The target was a CDC27 family protein from an unclassified Lebetimonas, or possibly just one domain of it. Its site was mostly helical, with greasy side chains set among polar and charged ones, and the binder was a nanobody.

Target sequence: MTLAKNYYKNGDYENALKWAKNANLQNKNKPESWIIVAKSLYKLNQKQKAIKILKIYYDYTKNKDILNIIERMKNGETF

Starting nanobody: QVQLVQSGGGLVQAGGSLRLSCAASVRGASPDLMGWYRQAPGKQRELVADILMGVIIRYADSGKGRFTISRDNAKNTVYLQMNRLKPEDTAVYYCHAFLFTGRPDEAWGQGTQVTVSS

Co-folded model of the target and the binder:
């Protein structure tokens, strides 16, 4: 998890995505790694994919913070 | 590039069971989302179930409690176990795969007919 966060902060969104996916396989209950997957896709110019993944995760968790992120992405906000 | 090969399906009486399989090609990247859609005549294709990264599962209401999706990550194969089948489940069933970073990022299986007789 920490590795994915560091890659994201440094603008290496492909490695951020890779390591966030790995963290999700080990602990699916951590929303931070799912958010980094989506934010990394968003930064890689894959907005529709990012939103799709967050909607699936929201359907699973009912976490309202995920809805806020989806709306911000729809509005083109910077992450 | 991901190619999907489906197996299973066929004719079954109401109350019966079928198991569908869908294997993704070994040369392609492992799909991040795999699942099943179905299309009955005159209707739009609809989600039946999917599984995200092998860990997050969704079921459509129509099959909830009767259908089970599972994935064998080593084989890149997804399965749909359908129990207590009803005539309303009659449709062509399509395997679906989606990749976060692939090109193309989406693939569909060839479709398999499931027919449930009363």

Numbering runs sequentially along each chain, with no antibody scheme. On the target, the site included hydrophobic L17, L25, W34, V37, L41, I53 and I56, tyrosines Y57 and Y60, lysines K21, K28, K49 and K52, and polar N24, Q46 and D59. Every structure and binding effect here is a model prediction, and experiments might show something different. Each step made one or two swaps in the best design so far, called the parent.

The first step was F98→E, in CDR3. Its predicted effect on binding, judged against the starting nanobody, was an improvement. The phenylalanine had rested against the target's K49 and K52. Glutamate formed salt bridges with both and still lay against K52, which suggests that these lysines were better served by an opposite charge than by a ring. The binder's P104 also came to rest on target Q46. This design became the parent.

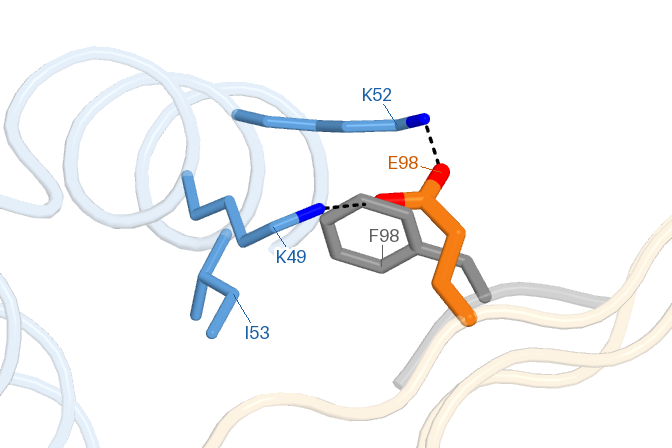
F98→E beside target K49, K52 and I53, with the old side chain in gray, the new one in orange and target residues in blue. Each close-up shows one of several predicted models, with close polar atoms joined by dashes; the text goes by what most predictions agree on, which may be fewer bonds.

Next came G28→F in CDR1 together with V55→I in CDR2. Against the parent, the pair likely won on binding. Binder position 28 had no lasting contact with the target before or after. At 55, the slightly longer isoleucine kept valine's contacts with target K28 and W34 and also reached N24. A fuller fit there is a plausible explanation, though neither swap was tested alone. Both were carried forward.

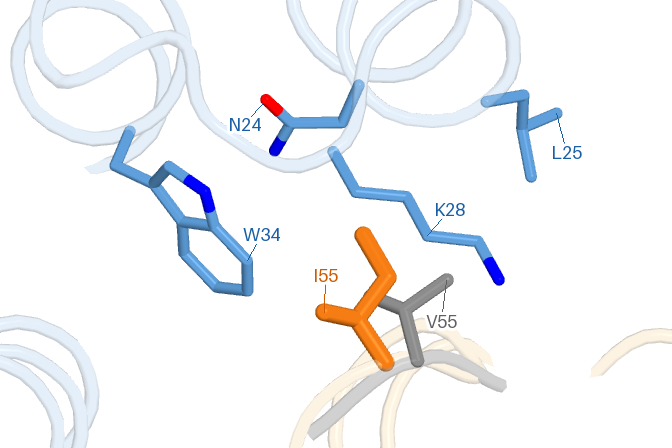
V55→I with target N24, L25, K28 and W34.

If R58→N in CDR2 and E98→Q in CDR3 were made together, binding would probably be badly compromised. Arginine had leaned on the target's I56, whereas the shorter asparagine only grazed target D59. Glutamine, similar in shape to glutamate but uncharged, replaced the salt bridges to target K49 and K52 with a hydrogen bond to K52. Either loss could have mattered, and the parent stayed.

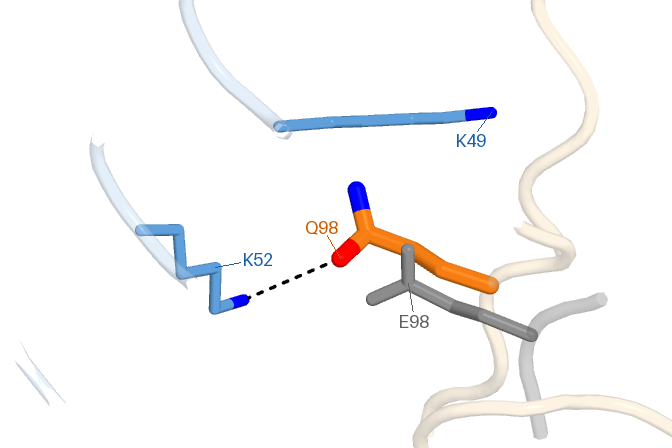
E98→Q with target K49 and K52.

The following step paired I56→R with R58→F, both in CDR2. The modelled effect on binding was a large reduction. The binder's I56 had nestled among the target's W34, I56, Y57 and Y60, but arginine found no stable contact there. Phenylalanine at 58 also failed to engage the target. A charged group is a poor match for such a greasy, aromatic patch, although the damage could not be divided between the swaps.

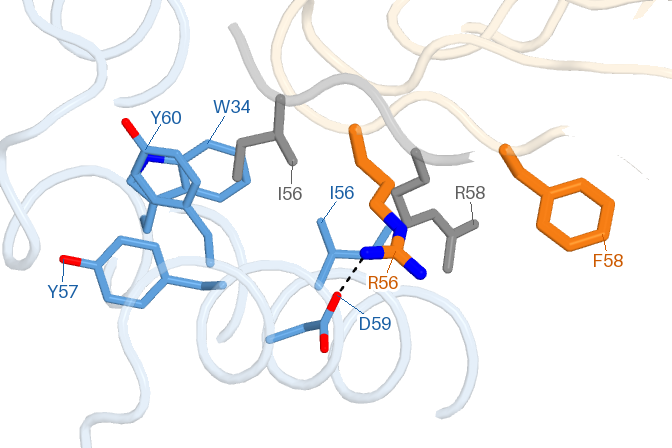
I56→R and R58→F with target W34, I56, Y57, D59 and Y60.

Against the parent, L52→F in CDR2 likely lost on binding. Phenylalanine touched the same target residues as leucine had: W34, I53 and I56. Elsewhere, the binder's I56 lost target Y57 and its P104 lost target Q46. The bigger ring may have nudged the nanobody out of a snug fit, and leucine was kept.

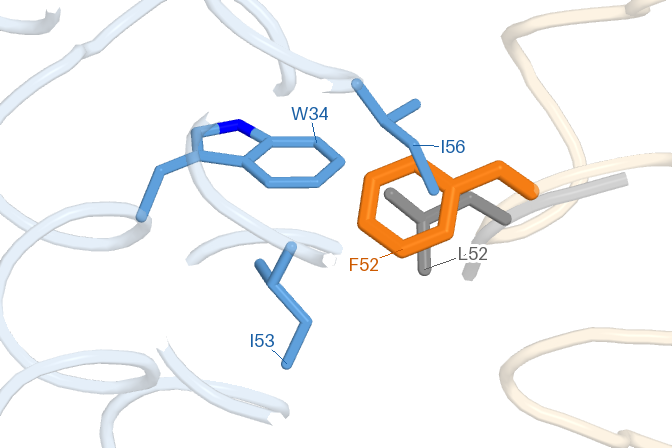
L52→F with target W34, I53 and I56.

With R58→Y in CDR2 and D105→P in CDR3, binding would probably be compromised. Tyrosine kept arginine's contact with target I56 and added D59, while the binder's Y37 and D50 picked up polar contacts with target K52. Aspartate 105 had only brushed target K49, and proline made no lasting contact. The backbone hydrogen bond between binder F100 and target K21 disappeared. With gains and losses mixed, this step alone could not assign a cause, and the pair was dropped.

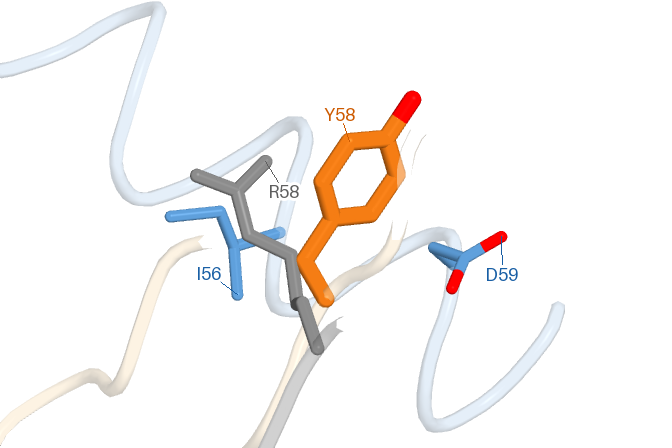
R58→Y with target I56 and D59.

The computed effect of D32→W in CDR1 plus F100→V in CDR3 was a steep reduction in binding. Aspartate had formed a salt bridge with target K21, and tryptophan made no stable contact in its place. F100 had lain against the target's L41, K49 and I53, with a backbone hydrogen bond to K21. The small valine had only a backbone hydrogen bond to K49. A charge pair and a substantial hydrophobic contact thus vanished together, and either could explain the fall.

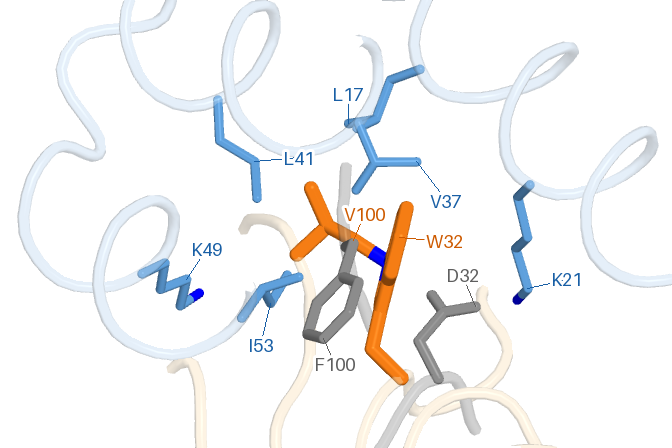
F100→V and D32→W with target L17, K21, V37, L41, K49 and I53.

P104→T, in CDR3, likely lost to the parent on binding. Proline had sat against target Q46, and threonine made a hydrogen bond to it instead. However, the binder's T101 lost its backbone hydrogen bond to Q46, and F100 slipped off target K49. Proline's rigid ring may have been holding the loop in a useful shape, so it is worth looking beyond the bond that a swap adds.

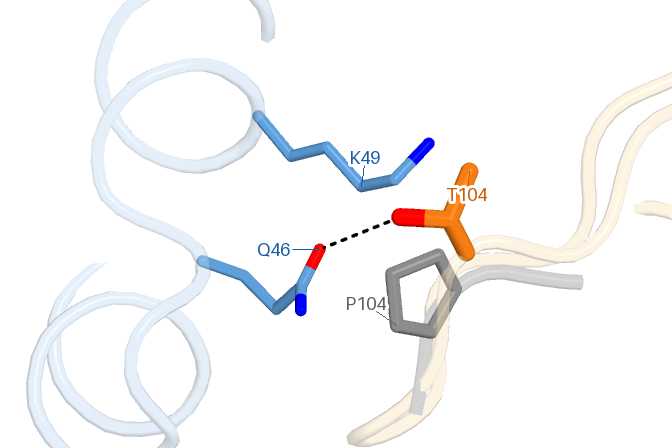
P104→T with target Q46 and K49.

If I55→W were made in CDR2, binding would probably be about the same. Isoleucine had touched the target's N24, K28 and W34, while tryptophan touched only K28. A broad ring against the lysine's long side chain might have made up the difference, but the contacts alone did not explain the tie. The parent kept isoleucine.

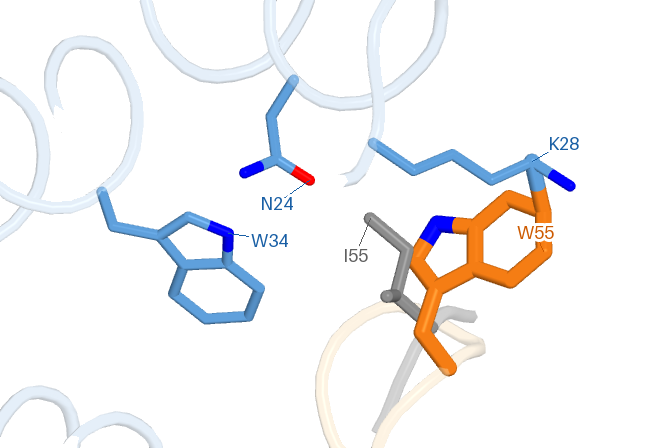
I55→W with target N24, K28 and W34.

Then came F100→S with P104→F, both in CDR3, and their predicted effect was a large reduction in binding. Serine made a hydrogen bond to target K21 but gave up phenylalanine's contacts with L41, K49 and I53. The new ring at 104 did not take over proline's contact with target Q46, and binder E98 lost its salt bridge to K49. As with valine, a small residue at 100 left hydrophobic surface uncovered, though again a second swap clouded the reading.

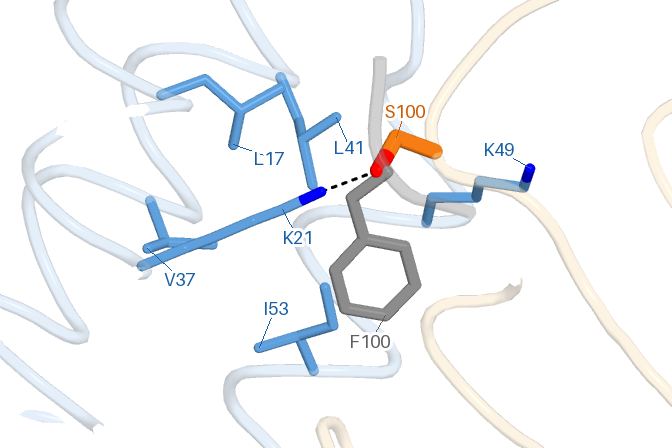
F100→S with target L17, K21, V37, L41, K49 and I53.

On its own, R58→Y likely won on binding against the parent. As before, tyrosine lay against target D59 as well as I56. Target K52 gained a hydrogen bond from the framework residue Y37, a salt bridge from binder D50 and a contact with binder L33. The benefit may therefore have come partly from how the neighbors settled. Since the earlier pair had been built on the same parent, its loss now pointed to D105→P, perhaps because proline constrained CDR3 unhelpfully at that position. The tyrosine design became the parent.

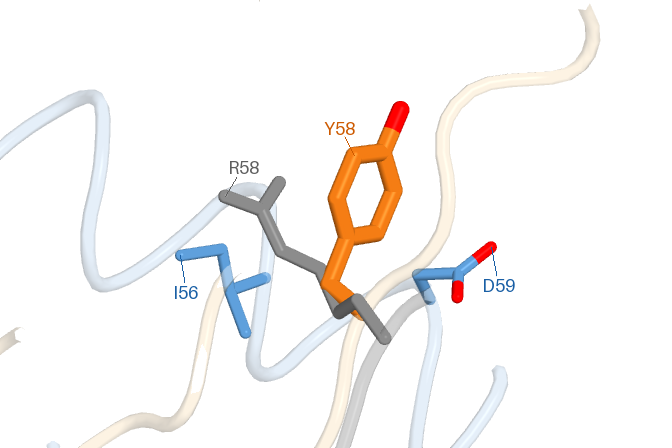
R58→Y with target I56 and D59.

Were T101→D made in CDR3, binding would probably suffer. Threonine had made a backbone hydrogen bond to target Q46, whereas aspartate merely skimmed target L17. The binder's P104 lost Q46 too. Because the missing bond involved the backbone, the likely cause was a shift in the loop, and a charge near leucine offered little in return. Threonine stayed.

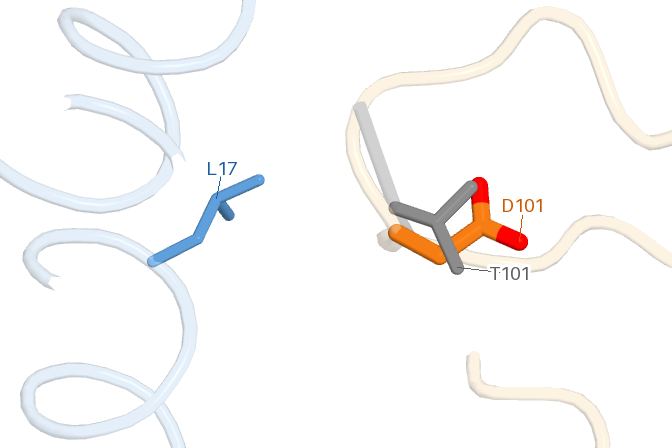
T101→D with target L17.

L52→F was then tried on the parent carrying Y58, and the modelled effect on binding was a large reduction. The ring again met the same target residues as leucine, W34, I53 and I56. Again the binder's I56 lost target Y57, and this time its M53 lost target N24. Seeing CDR2 neighbors dislodged in both backgrounds strengthened the inference that this spot had little room for extra bulk.

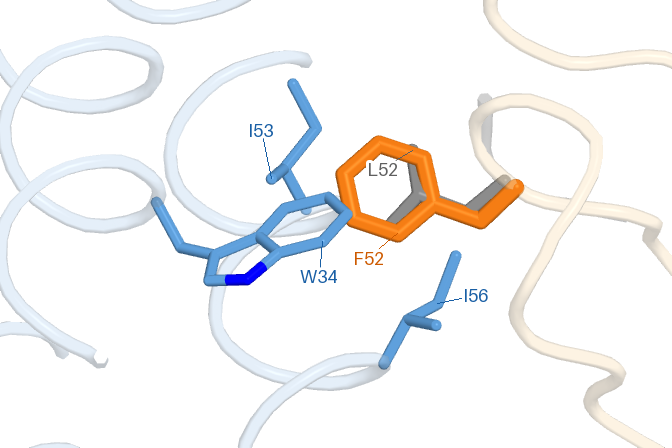
L52→F with target W34, I53 and I56.

Against the parent, L33→E in CDR1 likely tied on binding. Glutamate kept leucine's contact with target K52 and added a salt bridge to it, but the binder's D50 lost its own bridge to that lysine. One acid seems simply to have replaced another at a residue already served by binder E98. The swap was not kept.

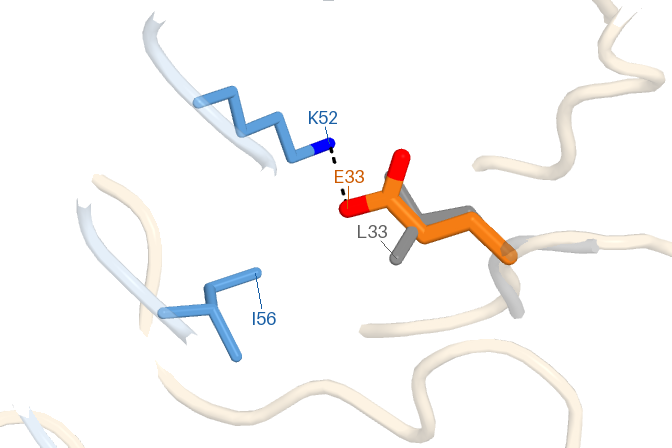
L33→E with target K52 and I56.

If M53→Q in CDR2 and R103→Q in CDR3 were made together, binding would probably be improved. Methionine had rested against the target's K21, N24 and W34. Glutamine, similar in length, still lay against K21 and W34 while forming hydrogen bonds to N24 and the backbone of K21. Binder I55 also gained a backbone hydrogen bond to target K28. Position 103 only grazed target Q46 either way. The contacts pointed to 53, but removing a positive charge near a lysine-rich site could also have helped. Both swaps were carried forward.

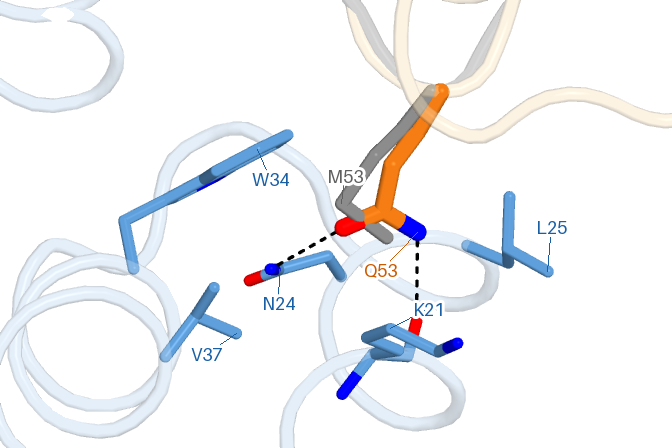
M53→Q with target K21, N24, L25, W34 and V37.

For Y58→W, in CDR2, the predicted effect on binding was a reduction. Tryptophan stayed against target D59 but lost tyrosine's contact with target I56. The salt bridges from binder D50 to target K52 and from binder E98 to target K49 also went. The larger ring apparently seated the nanobody differently, and tyrosine was retained.

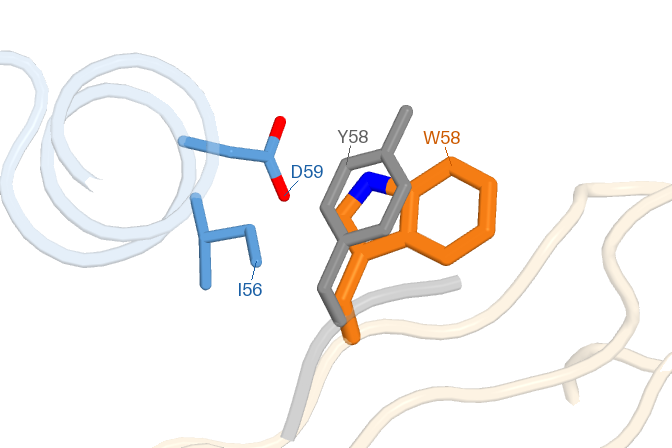
Y58→W with target I56 and D59.

The best design overall carried G28→F, M53→Q, V55→I, R58→Y, F98→E and R103→Q. It was predicted to bind far better than the starting nanobody, with a confidently modelled interface.

Final nanobody: QVQLVQSGGGLVQAGGSLRLSCAASVRFASPDLMGWYRQAPGKQRELVADILQGIIIYYADSGKGRFTISRDNAKNTVYLQMNRLKPEDTAVYYCHAELFTGQPDEAWGQGTQVTVSS

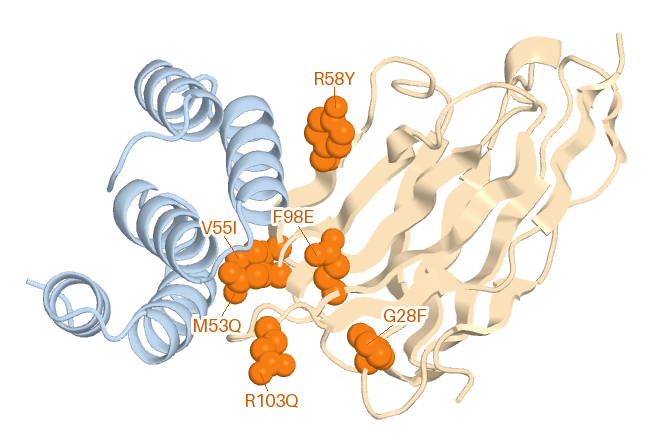
The whole final complex, with the target in pale blue, the binder in pale orange and side chains that differ from the start as orange spheres.

For this target, the predictions favored well-fitted hydrophobic side chains surrounded by acids and hydrogen bonding groups. The binder's L52 and I56 covered the patch around target W34, with Y58 alongside on target I56 and D59. Binder F100 covered target L17, V37, L41 and I53, while T101 and P104 held CDR3 against target Q46. The target's lysines suited acidic partners: binder E98 for K49 and K52, D50 for K52, and D32 for K21. Near target N24, the favored design had glutamine at binder position 53 and isoleucine at 55, although each arrived with a second swap and tryptophan at 55 did about as well.

The predictions argued against enlarging binder L52 to phenylalanine or Y58 to tryptophan, against T101→D and P104→T, and against proline at 105. On the weaker evidence of paired swaps, they also disfavored shrinking F100, charging the binder's I56, or removing the acids at 32 and 98. Offering target K52 yet another acid brought no predicted gain.